# Nanobody design against a Clostridium DUF4318 domain-containing protein

Target, DUF4318 domain-containing protein from Clostridium: MSEGFFAKLLKKGFDVELDEKPSDREEFFIEIEKYCAKEYFKFEFIQRTKPAIISINDVTYKCELVQKGRSGWFLDFKEI

Starting nanobody (numbered sequentially along the chain): EVQLVESGGGLVQAGGSLRLSCVASGIGANLDNMAWYRQPPGNERDWVATIYGGNIYYADSVKGRFTVSRDNAKNTLYLQMNSLEPEDTATYYCWDQRGDIWGQGTLVTVSS

The two are predicted to dock like this:
Amino acid sequence: MSEGFFAKLLKKGFDVELDEKPSDREEFFIEIEKYCAKEYFKFEFIQRTKPAIISINDVTYKCELVQKGRSGWFLDFKEI
Amino acid sequence: EVQLVESGGGLVQAGGSLRLSCVASGIGANLDNMAWYRQPPGNERDWVATIYGGNIYYADSVKGRFTVSRDNAKNTLYLQMNSLEPEDTATYYCWDQRGDIWGQGTLVTVSS
Repeated sequence: MSEGFFAKLLKKGFDVELDEKPSDREEFFIEIEKYCAKEYFKFEFIQRTKPAIISINDVTYKCELVQKGRSGWFLDFKEI
Repeated sequence: EVQLVESGGGLVQAGGSLRLSCVASGIGANLDNMAWYRQPPGNERDWVATIYGGNIYYADSVKGRFTVSRDNAKNTLYLQMNSLEPEDTATYYCWDQRGDIWGQGTLVTVSS
């Protein structure tokens, strides 16, 4: 069910690498949805803006788009 | 056509408290899906707190010091700010998610 979702390991935060920077706010939300769908996570958006606030398997996260290095783009999830 | 008006900002010394108000008006106005943001001088707007479906979420930087509450009879959202620090200096905005509407802001200055 929640295969690969490590509640203990992810309780404070985790990053998901993106292939490229989302072009706008809607693409940012789509990338979050794609990740949750890929992992078969149950999710619900609480706040659809920056930062996104999203419930994933009943745990609430703040999600931001962050850059690491010159060209690395990530979804950064922090438990709140 | 929701309209939001913030008030209650001012000058306060570090360690002090202020309560901000956000009055929502217009057809369809309610307080169920709203947030507080702040914009420090020369910086981007930062998320402060969100109310959604009876739950309240806080940014780490304000957790334990700031409290969101509401008075539905007055259509007013409150932000109680305690233990204020100079880093809390900002223009504070309320935001209505359903309408994507922002208030005009209220300035809070925390002096050391």

All structures and binding outcomes here were computed, not measured.

## 1. W95T/Q97D

In the binder's CDR3, Trp95 lay against target Gln47 and Thr49, while Gln97 touched Gln47 and hydrogen-bonded to the backbone of target Ile46 and Arg48. Predicted affinity increased, and this candidate became the running best.

Thr95 only grazed Gln47, but Asp97 bonded through its backbone to Gln47 and the Arg48 backbone. Framework Tyr37 settled against Gln47 and Thr49, trading its earlier hydrogen bonds for one to the target's Pro51 backbone. Removing the bulky indole may have made room, though neither mutation was tested alone.

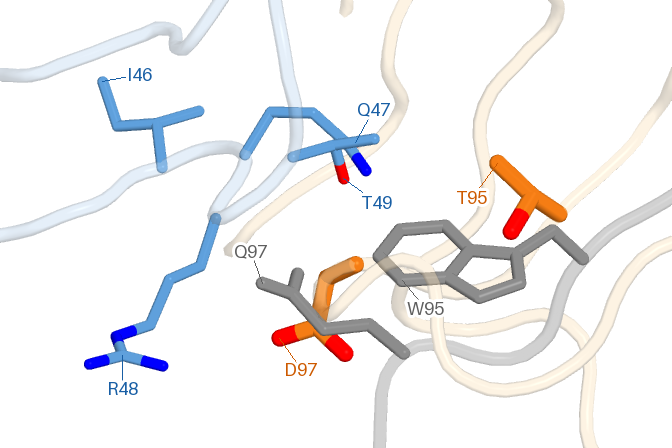
W95T and Q97D near target Ile46, Gln47, Arg48 and Thr49, with old side chains gray, new ones orange and target residues blue. In every panel, a dashed line is a polar contact in that particular model; the text goes by what most predictions agree on, which may be fewer bonds.

## 2. A35V/Y57V

Ala35 in CDR1 brushed target Gln47, and Tyr57 in CDR2 rested on target Ile46 and Thr60. The candidate came out far behind the running best in the prediction.

The pose shifted: Val57 met target Ile80 instead, Val35 made only faint contact, and binder Tyr37 lost its seat on Gln47 and Thr49. Valine was perhaps too short to replace the ring at 57.

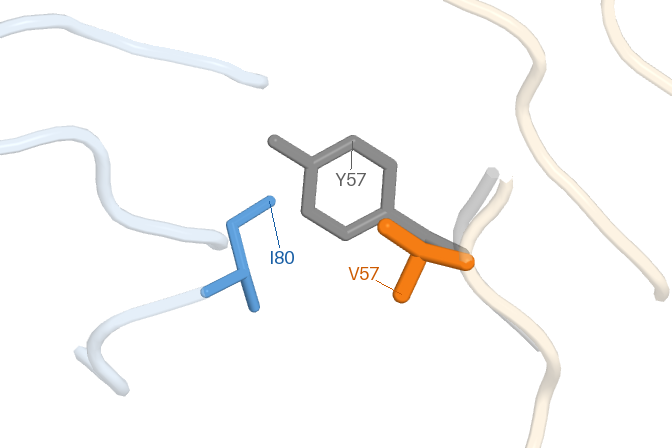
Y57V near target Ile80, with the old binder laid onto the new pose.

## 3. Y57H/T95V

These mutations replaced Tyr57, which covered target Ile46 and Thr60, and Thr95, in slight contact with target Gln47. Together they were predicted to be very damaging.

The complex could not be modelled reliably. A smaller, more polar ring may have suited Ile46 poorly, but Val95 could also have contributed.

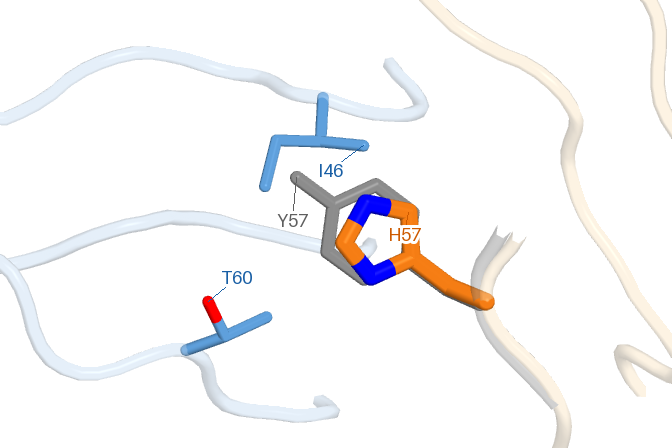
Y57H near target Ile46 and Thr60, with the variant laid onto the earlier design's pose.

## 4. T50L/Y52D

In CDR2, Thr50 hydrogen-bonded to target Gln47, while Tyr52 hydrogen-bonded to target Glu44 and leaned on Glu44 and Ile46. Predicted affinity decreased.

Leu50 reached target Ile46, Gln47 and Ile53, and Asp52 still touched Ile46, but both hydrogen bonds were gone. The added nonpolar contact apparently did not compensate, and Glu44 may have repelled the aspartate.

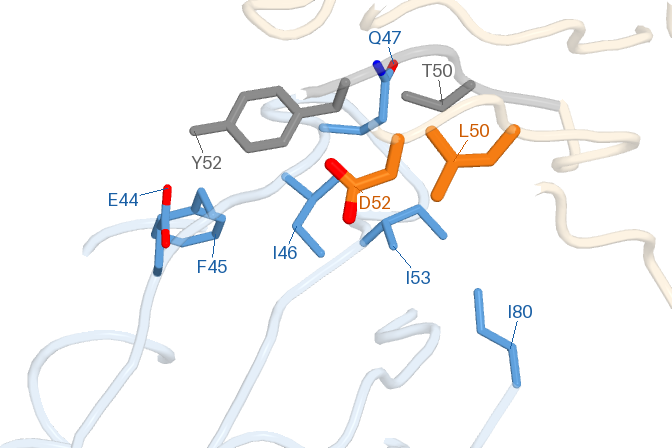
T50L and Y52D near target Glu44, Ile46, Gln47 and Ile53.

## 5. Y52I/D96Y

Tyr52 spanned target Glu44 and Ile46, and the backbone of CDR3's Asp96 bonded to target Gln47. The pair was predicted to be severely harmful.

No dependable binding arrangement emerged. Isoleucine had no hydroxyl to offer Glu44, and a large ring at 96 might have disturbed the loop.

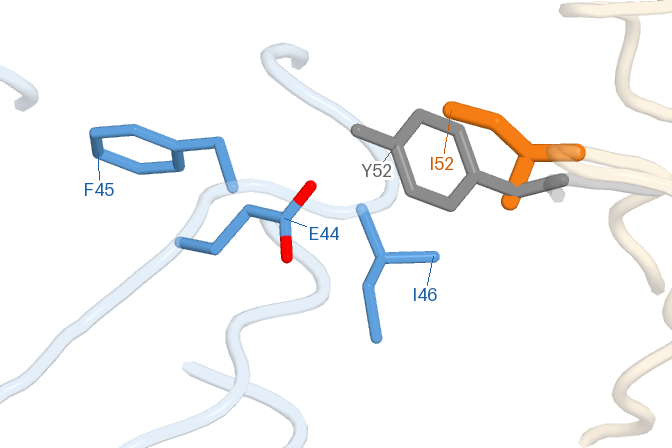
Y52I near target Glu44, Phe45 and Ile46, with the variant laid onto the earlier design's pose.

## 6. Y52N/G99R

Alongside Tyr52, the partner of target Glu44 and Ile46, this candidate changed CDR3's Gly99, whose backbone bonded to target Arg25 and Thr49. Predicted affinity fell sharply.

The binder's placement was uncertain. Asparagine probably lacked tyrosine's reach, while arginine would have restricted a flexible backbone and brought positive charge toward target Arg25 and Arg48.

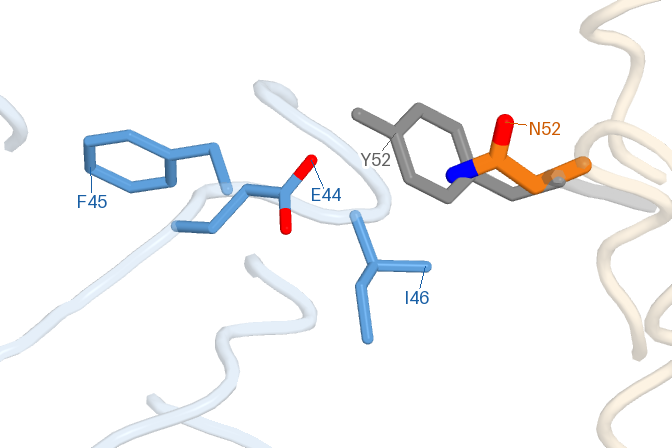
Y52N near target Glu44, Phe45 and Ile46, with the variant laid onto the earlier design's pose.

## 7. T50P/Y52Q

Thr50 and Tyr52 supplied CDR2's hydrogen bonds to target Gln47 and Glu44, respectively. In the prediction, this candidate finished well behind.

It yielded no trustworthy complex. Proline lacked threonine's hydroxyl and could have distorted the binder's strand, while glutamine offered no flat ring for target Ile46.

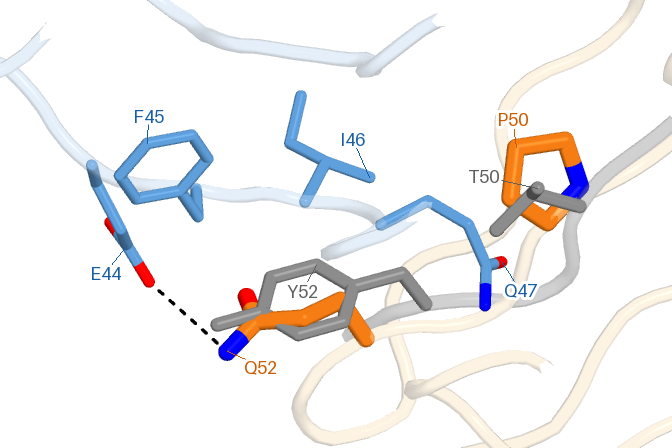
T50P and Y52Q near target Glu44, Phe45, Ile46 and Gln47.

## 8. Y58P/D97E

Tyr58 in CDR2 skimmed target Ile80, and Asp97 made backbone hydrogen bonds with target Gln47 and Arg48. The mutations were predicted to be highly damaging.

The model did not settle on a credible pose. Glutamate could in principle have kept those bonds, so strand distortion by proline was a plausible but unproven cause.

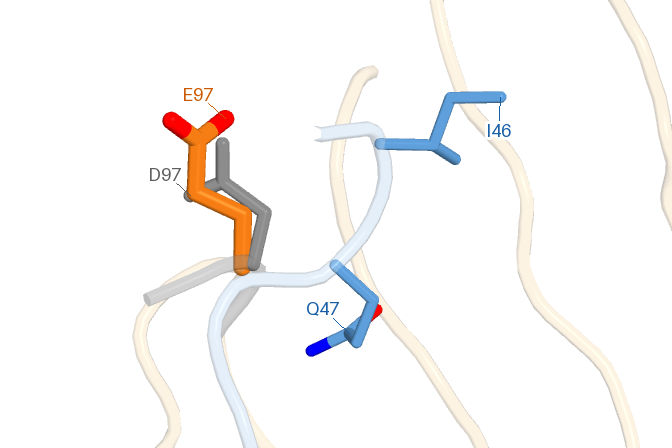
D97E near target Ile46 and Gln47.

## 9. Y57H/Y58H

Tyr57 sat on target Ile46 and Thr60, while Tyr58 scarcely reached target Ile80. The double histidine came out behind in the prediction.

In a shifted pose, His57 kept only Ile46 and His58 had no stable contact. Framework Trp47 moved onto Ile46 and Thr60, and Tyr37 left target Pro51. The smaller ring at 57 may have let the binder slide.

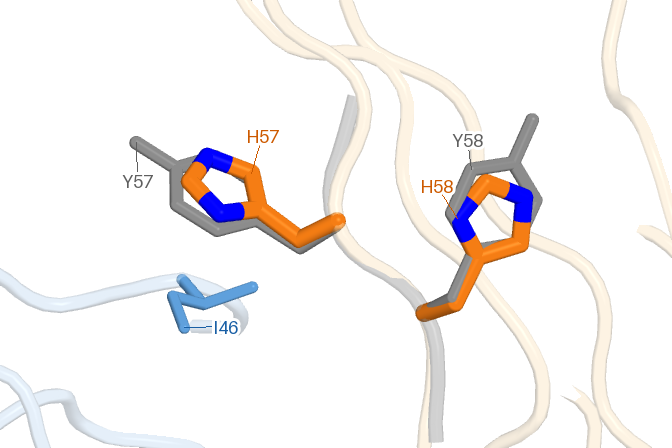
Y57H and Y58H near target Ile46, with the old binder laid onto the new pose.

## 10. D96I/G99D

Both original residues bonded through their backbones, Asp96 to target Gln47 and Gly99 to target Arg25 and Thr49. Replacing them was predicted to be harmful.

Ile96 lost consistent contact, and Asp99 merely brushed target Arg48, forming no salt bridge. Binder Asn33 gained a hydrogen bond to Gln47, but Tyr52 and Tyr57 each lost some packing. The new side chains probably altered the loop shape that presented CDR3's backbone.

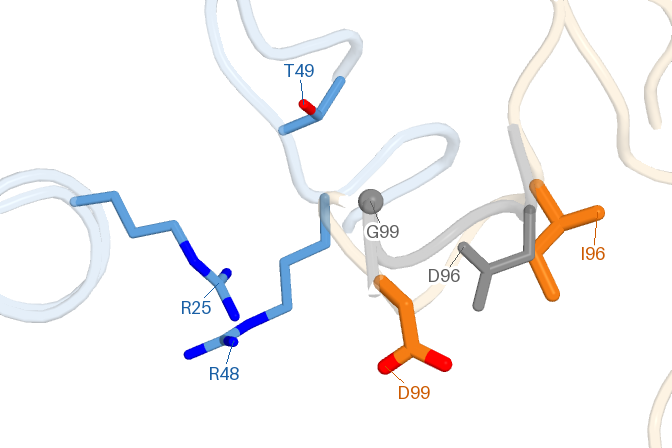
D96I and G99D near target Arg25, Arg48 and Thr49.

## 11. D97N/D100Q

In CDR3, Asp97 held backbone bonds to target Gln47 and Arg48, and Asp100 formed a salt bridge with target Arg25. The pair was predicted to be advantageous and became the running best.

Asn97 kept the same bonds, while Gln100 only grazed Arg25. The contacts did not explain the gain, though the salt bridge was evidently dispensable in this combination.

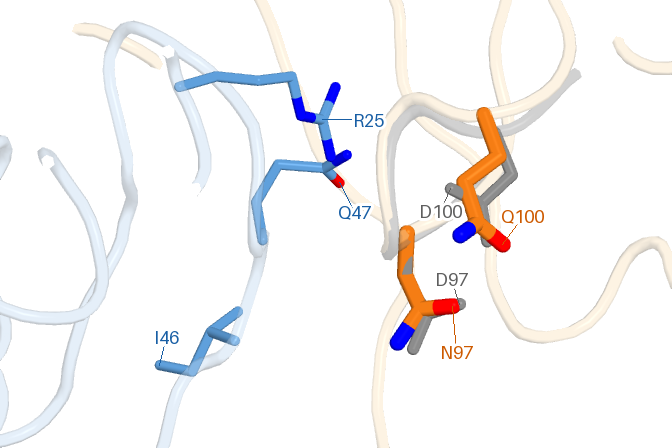
D97N and D100Q near target Arg25, Ile46 and Gln47.

## 12. Y52H/G99S

Tyr52 engaged target Glu44 and Ile46, and Gly99's backbone held target Arg25 and Thr49. Against the new running best, predicted affinity decreased steeply.

The binder shifted, with His52 retaining only Ile46, Ser99 making no lasting contact and Tyr37 leaving target Pro51. Histidine may have fallen short of Glu44, and even serine may have been too much for glycine's place in the loop.

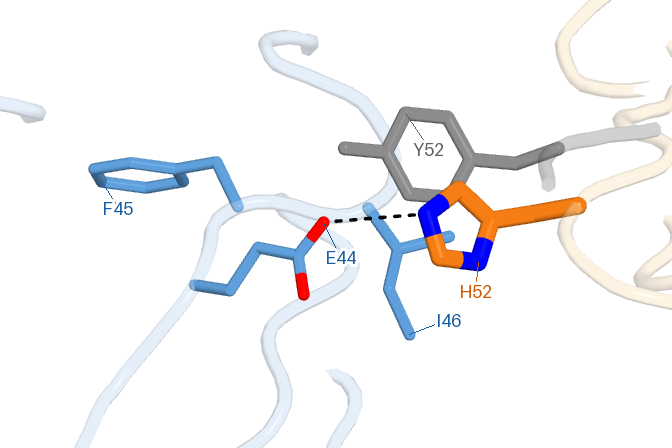
Y52H near target Glu44, Phe45 and Ile46.

## 13. Y52L/R98E

Tyr52 contacted target Glu44 and Ile46. CDR3's Arg98 bonded through its backbone to target Arg25 and lay near the like-charged target Arg48. The prediction placed this candidate behind the running best.

Glu98 kept the backbone bond and removed the charge conflict, while Leu52 touched only Ile46. Losing Glu44 probably outweighed any electrostatic relief, although neither effect was isolated.

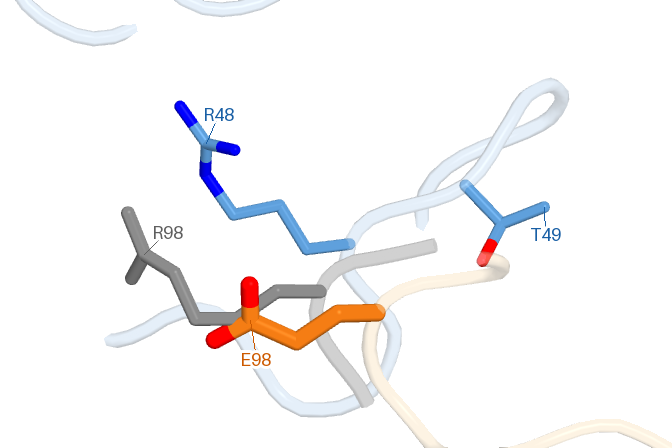
R98E near target Arg48 and Thr49.

## 14. M34H/N97L

Met34 in CDR1 had marginal contact with target Gln47, and Asn97's backbone bonded to target Gln47 and Arg48. The combination was predicted to be damaging.

Leu97 preserved those bonds and added one to target Thr49, while His34 made no persistent contact. These changes did not account for the decline. The methionine usually faces a nanobody's core, where histidine might have fitted poorly.

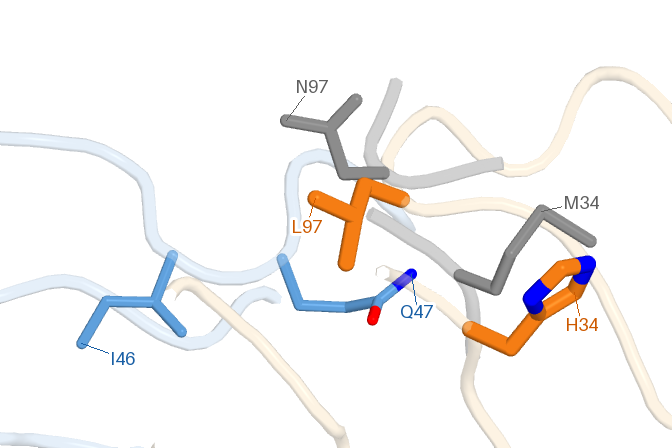
M34H and N97L near target Ile46 and Gln47.

## 15. T50I/D96Y

Thr50 and the Asp96 backbone both hydrogen-bonded to target Gln47. Predicted affinity dropped greatly.

No reliable pose was found. Isoleucine kept threonine's branching but lacked its hydroxyl, and Tyr96 had also appeared in candidate 5, so either mutation could have upset the hold on Gln47.

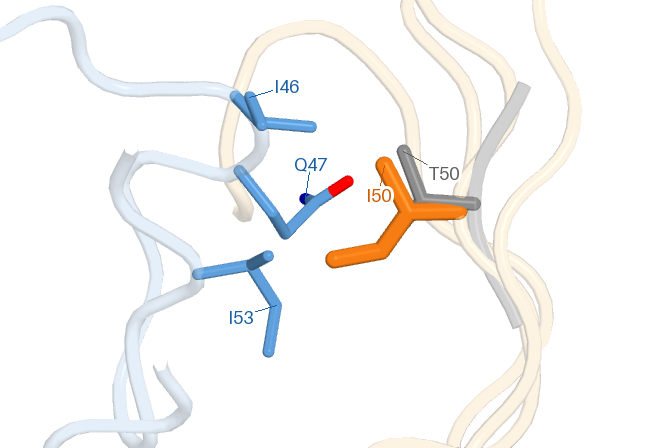
T50I near target Ile46, Gln47 and Ile53, with the variant laid onto the earlier design's pose.

## 16. Y57F/G99T

Tyr57 lay across target Ile46 and Thr60, and Gly99 made backbone bonds to target Arg25 and Thr49. These mutations were predicted to be strongly harmful.

The binding mode was left unresolved. Because phenylalanine preserved the ring, branched threonine in place of glycine seemed the likelier cause, though a role for the tyrosine hydroxyl was not excluded.

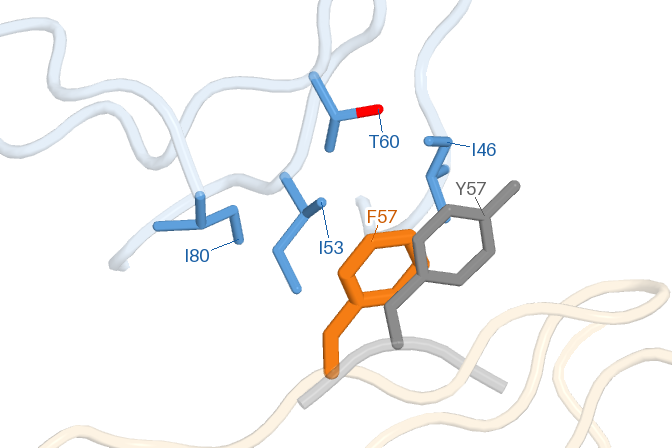
Y57F near target Ile46, Ile53, Thr60 and Ile80.

## The final design and what the target wants

Candidate 11 was the overall best, carrying W95T/Q97N/D100Q relative to the start. It came out far ahead of the starting design in the prediction, with a moderately confident interface.

Final sequence: EVQLVESGGGLVQAGGSLRLSCVASGIGANLDNMAWYRQPPGNERDWVATIYGGNIYYADSVKGRFTVSRDNAKNTLYLQMNSLEPEDTATYYCTDNRGQIWGQGTLVTVSS

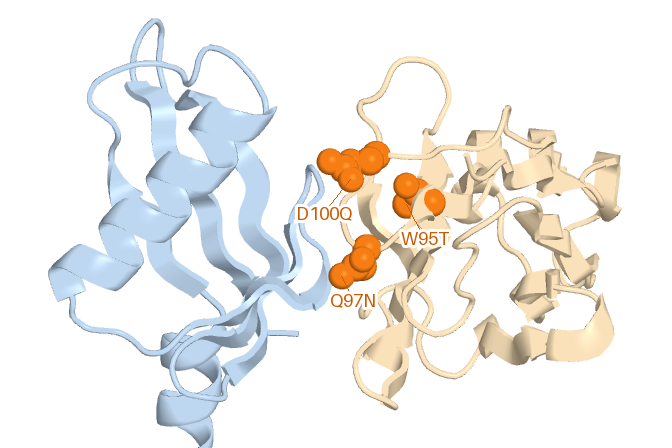
The whole final complex, with the target pale blue, the binder pale orange and side chains that differ from the start as orange spheres.

The predictions favored a binder gripping the target's Glu44 to Pro51 stretch, centered on Gln47. In CDR2, that meant a small hydroxyl side chain at 50 for Gln47, tyrosine at 52 to reach Glu44 while covering Ile46, and tyrosine at 57 over Ile46 and Thr60. In the binder's framework, Tyr37 lay against target Gln47, Thr49 and Pro51, Trp47 covered Ile53 and Ile80, Trp102 met Thr49, and Asp46 formed a salt bridge with Lys62. None of these framework residues was varied.

CDR3 worked mainly through its backbone, with positions 96 to 99 bonding to target Arg25, Gln47, Arg48 and Thr49. The favored loop kept Asp96 and Gly99 and combined a small threonine at 95 with neutral amides at 97 and 100.

The predictions argued against replacing Thr50, Tyr52, Tyr57 or Asp96, adding any of the tested side chains at 99, or putting proline in CDR2. Since mutations always came in pairs, these preferences remained inferences, best supported where different substitutions repeatedly fell behind, as at 52, 57 and 99.